Side-chain substitutions in a nanobody designed against an antibiotic biosynthesis monooxygenase

The target, an antibiotic biosynthesis monooxygenase from Enterobacterales: MALWQATFIFEKREYDDEFYALNKQIEQATLQSTGYLGMDSFRSADGKRLINNYYWSEREGMDASINDAHHLQAKQKSTQWIAGYQVIIAQIESTHNHQLEHPLQSFSHR

The starting nanobody: QVQLVESGGGLVQAGGSLRLSCAASGYTSDIFLMGWYRQAPGKERELVAGINVLSGSSYYADSVKGRFTISRDNAKNTVYLQMNSLKPEDTAVYYCAALVQIGTTKRYWGQGTQVTVSS

The two are predicted to dock like this:
Amino acid sequence: MALWQATFIFEKREYDDEFYALNKQIEQATLQSTGYLGMDSFRSADGKRLINNYYWSEREGMDASINDAHHLQAKQKSTQWIAGYQVIIAQIESTHNHQLEHPLQSFSHR
Amino acid sequence: QVQLVESGGGLVQAGGSLRLSCAASGYTSDIFLMGWYRQAPGKERELVAGINVLSGSSYYADSVKGRFTISRDNAKNTVYLQMNSLKPEDTAVYYCAALVQIGTTKRYWGQGTQVTVSS
Repeated sequence: MALWQATFIFEKREYDDEFYALNKQIEQATLQSTGYLGMDSFRSADGKRLINNYYWSEREGMDASINDAHHLQAKQKSTQWIAGYQVIIAQIESTHNHQLEHPLQSFSHR
Repeated sequence: QVQLVESGGGLVQAGGSLRLSCAASGYTSDIFLMGWYRQAPGKERELVAGINVLSGSSYYADSVKGRFTISRDNAKNTVYLQMNSLKPEDTAVYYCAALVQIGTTKRYWGQGTQVTVSS
């Protein structure tokens, strides 16, 4: 089974009601996307960066989530809400887990 | 807080069938994924099958594909695992899991139900 990952790293500027409403719609589209397996979220040691990792068993679902109309709308206005960001899209070559709660916890993959 | 109750495990001869059920209760509105995992003695817990309860899409481990079918009911709080053509290698404790996303994904486990397949 092929596994897919999208990682979003960003530094917050300021969020308003428009951001929260749009983000809720983006999240709902992601939750319903084909093959979605879940996400985990981290902060950098200084707390300034949020790192969100999302996982899928289907490339199609990852692509649909990334290209969702609400997500594209958020990107157009991102400078109001986000000071900077990095996106990484990857196919997972292998995964290994030992006693750590994680969306890929029970997957074996080379 | 989600509680999961499995049922339907038991002893069956090779080639037989069993149907497992998992009922979720508590804060079920944020569940997006439910699934079945299994753990045989001396082995790590492994994925068997999962279903996205929002979209209805399902996935299977290669070892059970074509033999097992995961499904959900209209309430979307219960999932089933139909296990056909059972093999001794399928002998394990089967655990239901539910995944919730509020900021991050969290997993809840049931207590497990034993499935034993004799040759």

The site ran from a target helix (L31, Q32) through Y36 to a strand (L37 to M39), and included a separate loop spanning E101 to F107. Each chain is numbered sequentially, without an antibody scheme. The structures and binding effects below are a prediction model's estimates, and none was measured. Every substitution was made in the working design, the best nanobody up to that point.

Variant 1. Q101I, T104Q and T105M changed CDR3. Binder Q101 had touched target L31, Y36 and M39 and hydrogen-bonded to Y36. Binder T104 lay against target M39, while T105 rested on target G38 and bonded to the M39 backbone. With these substitutions, predicted binding was greatly weakened. No reliable complex emerged, perhaps because the hydrogen bonds along the strand were disturbed.

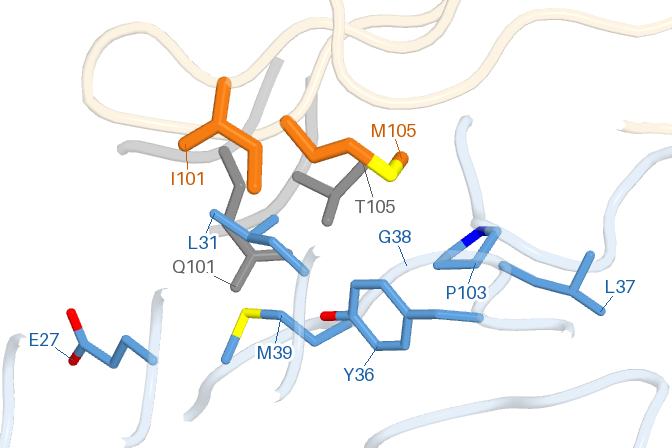
T105M and Q101I near target L31, Y36, G38 and M39, with old side chains gray, new ones orange and target residues blue. Throughout, dashed lines are the polar contacts of just the one model drawn; the text counts only contacts that most of the models share.

Variant 2. T105K alone replaced the threonine beside target G38 and M39. The variant was predicted to bind far more loosely and could not be placed with confidence. Lysine can still make backbone hydrogen bonds, so the likely fault was fitting a long, charged side chain where two backbones meet.

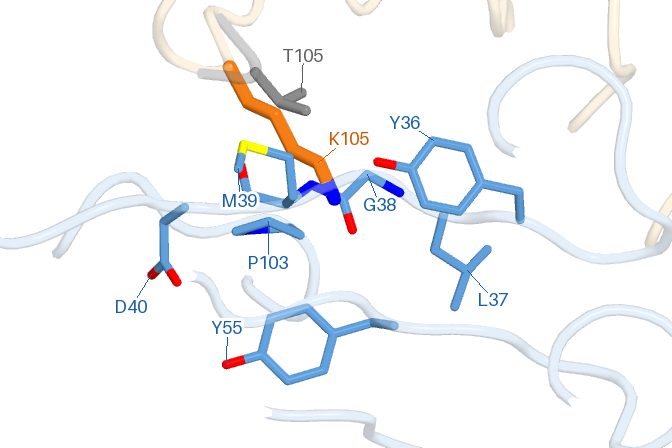
T105K near target G38 and M39, overlaid on the earlier pose.

Variant 3. F32I, L54I and Y59R altered three packing residues. Binder F32 had contacted target L31, Y36 and L37; L54, target L31 and Q32; and Y59, target L37. The combination seemed to hurt predicted binding badly, leaving the pose uncertain. Removing two aromatic rings from a largely hydrophobic patch may have been responsible.

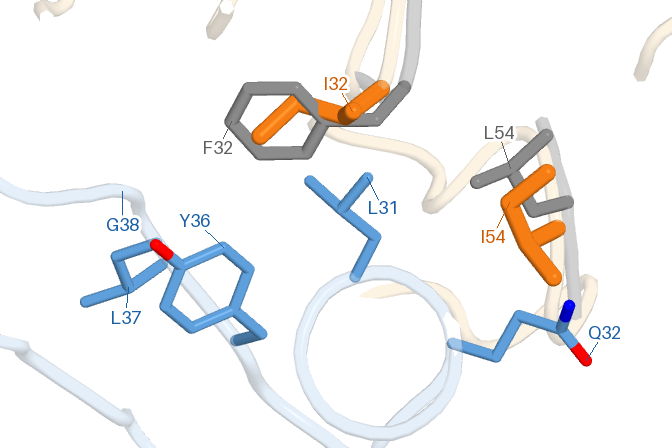
F32I and L54I near target L31, Q32, Y36 and L37, overlaid on the earlier pose.

Variant 4. Q101F, T104S and T105I revisited the CDR3 residues around target Y36, G38 and M39. Their introduction sharply weakened modelled binding, and no dependable pose was found. Isoleucine is branched like threonine but lacks its hydroxyl, and phenylalanine lacks glutamine's amide, so lost polar contacts were a plausible cause.

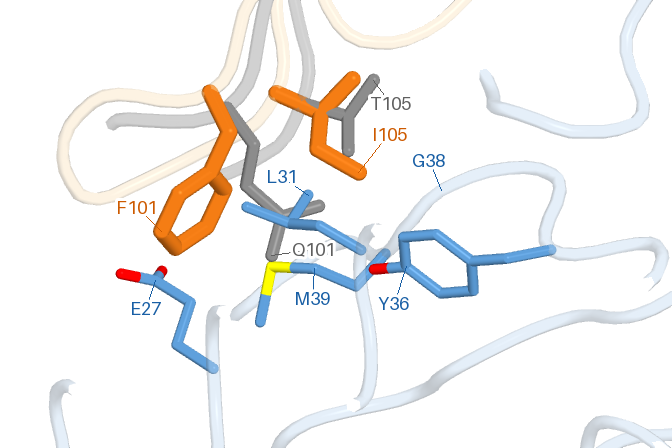
Q101F and T105I near target Y36, G38 and M39, overlaid on the earlier pose.

Variant 5. R107F replaced a CDR3 arginine that formed a salt bridge with target E101 and hydrogen bonds to target Q105 and the H102 backbone. Binding was predicted to be tighter, and this became the working design. The ring lay against target E101, H102, P103 and Q105. Burying this loop surface apparently outweighed the polar bonds, which must compete with water.

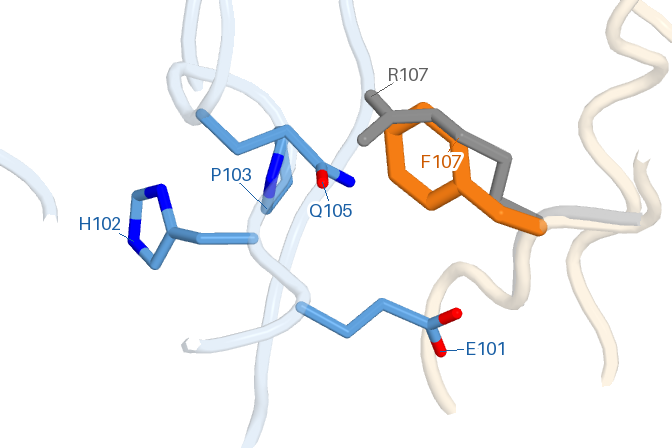
R107F beside target E101, H102, P103 and Q105.

Variant 6. L33N, V100T and T104S came together. Binder L33 had grazed target Y36 and L37, V100 had no consistent contact, and T104 now bonded to the target M39 backbone. The set seemed to help predicted binding and was carried forward. Binder S104 hydrogen-bonded to target D40 and the S41 backbone, N33 brushed target Y36, and T100 stayed uninvolved. Backbone bonds also appeared from binder L47 to target S106 and from binder F107 to target E101. These added bonds may explain the gain, though no single substitution could be credited.

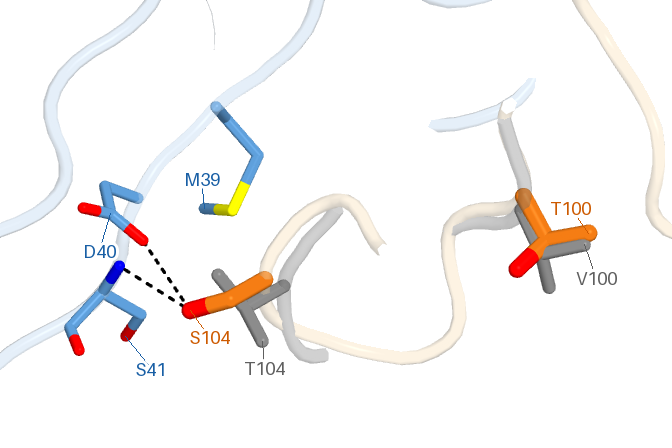
T104S and V100T, with target M39, D40 and S41.

Variant 7. N52R, L99I and Q101E were next. Binder N52 had bonded to the target L31 backbone, L99 had skimmed target L37, and Q101 had bonded to target Y36. Computed binding fell steeply, with no trustworthy pose. Two new charges beside a largely nonpolar patch may have been costly to bury.

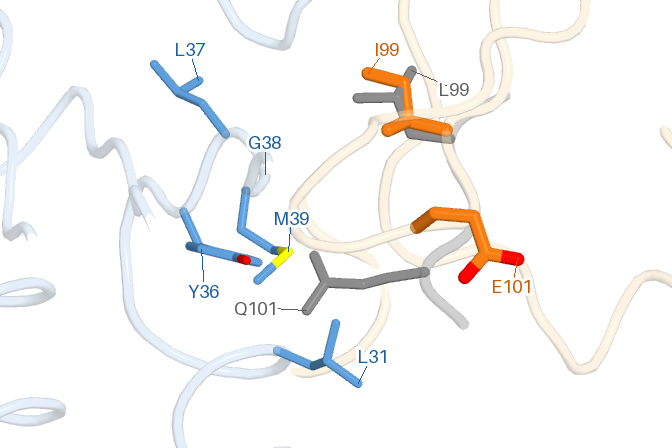
Q101E and L99I near target L31, Y36, L37 and M39, overlaid on the earlier pose.

Variant 8. N52Q lengthened the residue bonded to target L31, G103N replaced a glycine grazing target M39, and S104P removed the serine bonded to target D40 and S41. The variant was expected to bind much more loosely, and its placement was unresolved. Proline has neither a hydroxyl nor a backbone NH, and it may also have distorted CDR3.

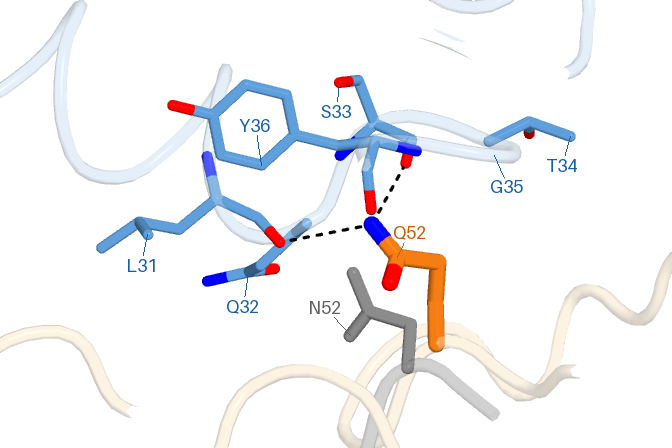
N52Q near target L31, Q32 and Y36.

Variant 9. L54Q, G103F and T105L changed the contacts with target L31 and Q32, M39, and G38, respectively. They appeared very harmful to predicted binding, and no convincing complex formed. Two enlarged side chains may have crowded CDR3 off the strand.

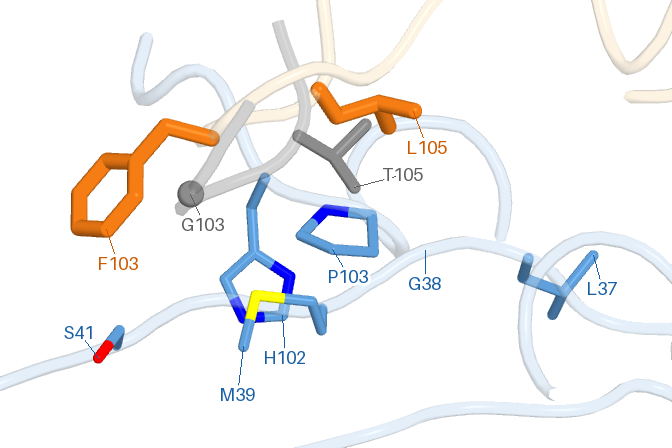
T105L and G103F near target G38, M39 and S41.

Variant 10. F32Y added a hydroxyl to the ring that now touched target L31 and Y36 through G38. L54I reshaped the contact with target L31 and Q32, and T105Y enlarged the residue over target G38. Together they greatly reduced predicted binding, leaving no credible pose. Given variant 2, replacing the threonine might have sufficed.

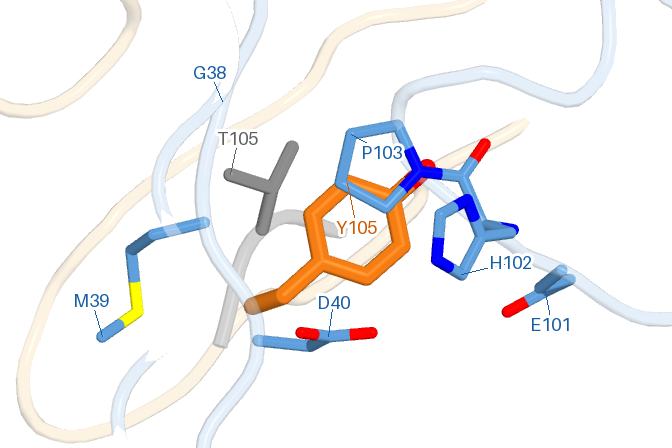
T105Y near target G38, M39 and D40.

Variant 11. N52Y, S55V and S104D replaced small polar residues that met target L31, Q32, and D40 and S41, respectively. Far looser binding was predicted, without a settled pose. Aspartate could have been repelled by target D40, and tyrosine may have been too large beside the helix.

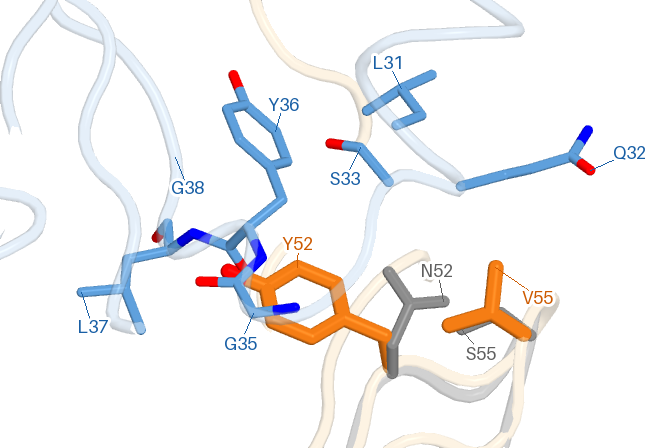
N52Y and S55V near target L31, Q32 and Y36, overlaid on the earlier pose.

Variant 12. F32Y and Q101W enlarged two residues sharing target L31 and Y36, while K106N shortened a lysine that only brushed target E101. The trio seemed to damage modelled binding severely, and the docking was uncertain. The shared patch may have lacked room for the added bulk.

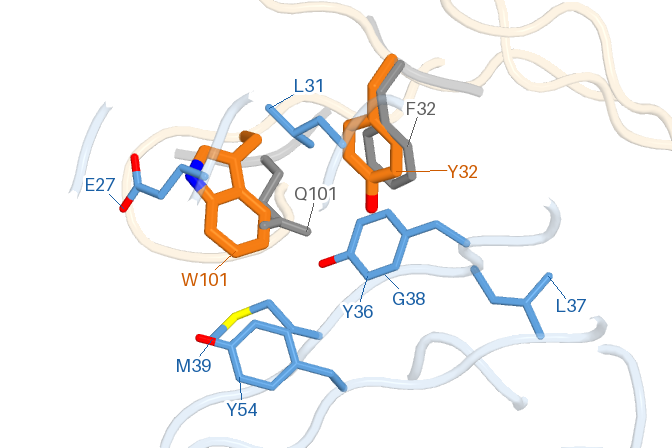
Q101W and F32Y near target L31, Y36 and M39.

Variant 13. F32Q and Q101V changed the same pair over target L31 and Y36, and F107W enlarged the ring against target E101 to Q105. Predicted binding was much weakened, with no secure pose. Losing both an aromatic contact and the hydrogen bond to target Y36 was a possible cause.

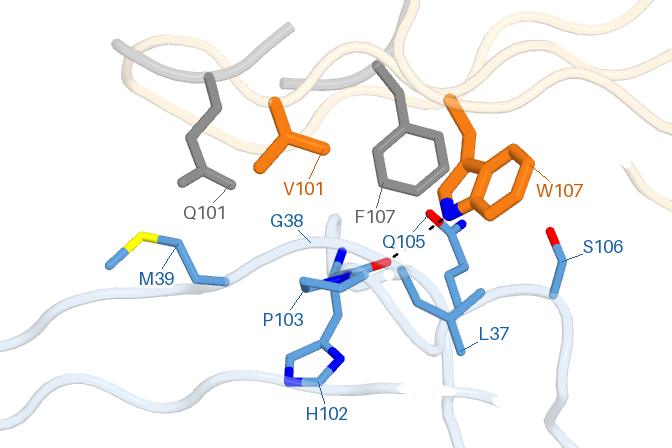
F107W and Q101V, with target M39, H102, P103 and Q105.

Variant 14. Y59G removed a ring lying against target L37 and S57, while L99F and G103P replaced residues grazing target L37 and M39. The prediction was for far looser binding. Binder P103 reached target S41, but G59 and F99 made no lasting contact. Binder F32 lost target G38, and binder L47 lost target S106 and F107, suggesting that the whole nanobody had shifted.

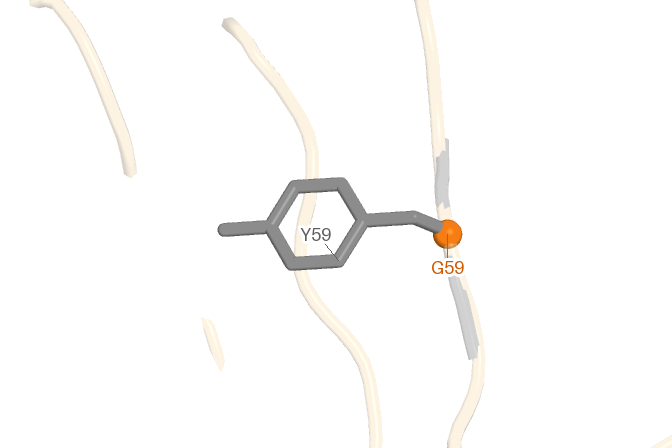
Y59G, with the old binder overlaid on the new pose and no target residue close enough to draw.

Variant 15. L54I, K106N and F107W changed residues touching target L31 and Q32, E101, and the E101 to Q105 loop, respectively. They seemed to hurt predicted binding greatly. Binder I54 and W107 kept the same neighbors, but N106 made no steady contact. Binder position 107 lost its backbone bond to target E101, as did binder D62 its bond to the target M1 backbone. These modest changes did not fully explain so large a drop.

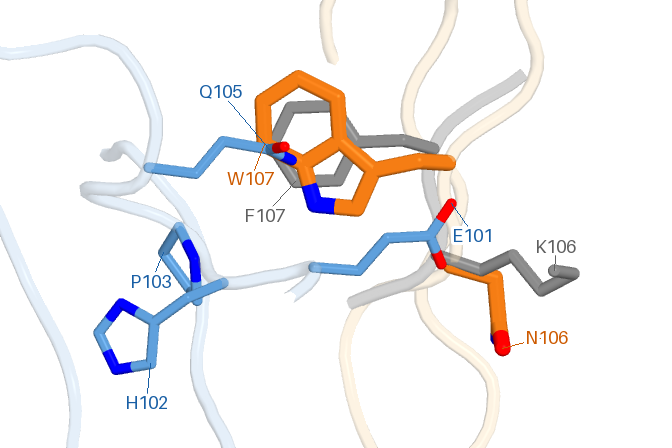
F107W and K106N beside target E101, H102, P103 and Q105.

Variant 16. K106R replaced the lysine at the fringe of target E101. Predicted binding was essentially unchanged, and the lysine was kept. Arginine formed a salt bridge with target E101, but the pairing may only have repaid the cost of shedding water.

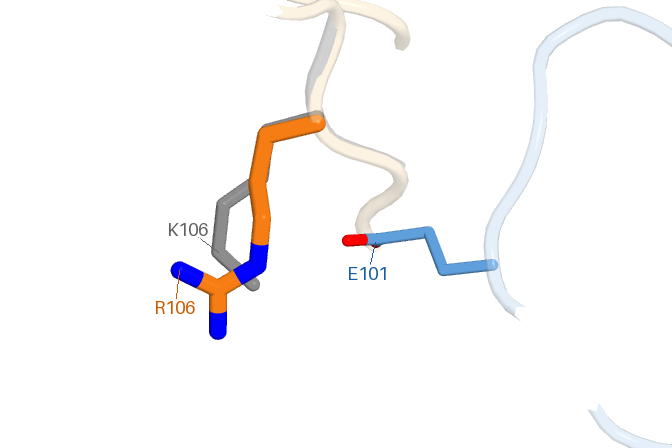
K106R beside target E101.

Variant 17. N52I removed the hydrogen bond to the target L31 backbone, L54G removed the side chain against target L31 and Q32, and I102T changed a residue with no regular contact. Binding was predicted to be tighter, and all three were kept. Binder I52 nestled against target Q32 and Y36, G54 just reached target Q32, and T102 remained uninvolved. Binder N33 gained a bond to the target Y36 backbone. Glycine may have made room for compact hydrophobic packing by isoleucine, but the substitutions were not tested separately.

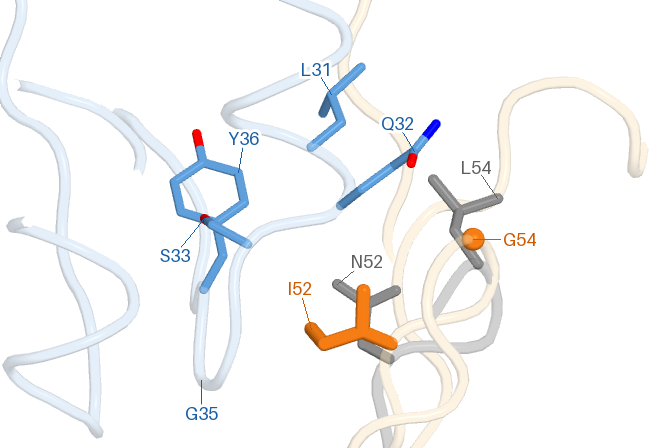
N52I and L54G near target L31, Q32 and Y36.

The best design carried L33N, N52I, L54G, V100T, I102T, T104S and R107F. It had a confidently modelled interface and was predicted to bind far better than the start.

Its sequence: QVQLVESGGGLVQAGGSLRLSCAASGYTSDIFNMGWYRQAPGKERELVAGIIVGSGSSYYADSVKGRFTISRDNAKNTVYLQMNSLKPEDTAVYYCAALTQTGSTKFYWGQGTQVTVSS

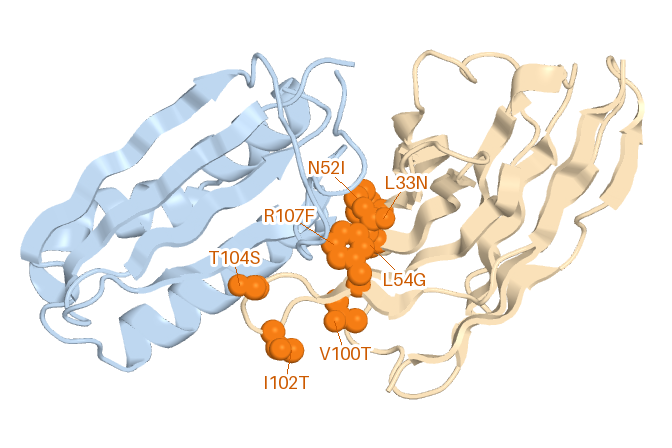
The final complex, with the target pale blue, the binder pale orange and changed side chains as orange spheres.

Along the target strand from G38 to S41, the predictions favored small hydroxyl side chains, namely binder T105 and S104. Around target L31, Y36 and L37, they favored aromatic F32 and Y59 and the neutral amide of Q101. Every variant that replaced binder F32, Y59, Q101 or T105 fared far worse, although only T105 was changed alone. Near target Q32 and Y36, they favored binder I52 together with G54, with N33 bonding to the target backbone. On the target's E101 to Q105 loop, they preferred phenylalanine to arginine at binder position 107, while framework Y37 and L47 held target S106 and F107.

The predictions argued against larger or charged residues at binder position 105 and, less directly, against tryptophan at 107, replacing G103, or placing an acid near target D40. A salt bridge to target E101 brought no evident predicted advantage over close packing and backbone hydrogen bonds.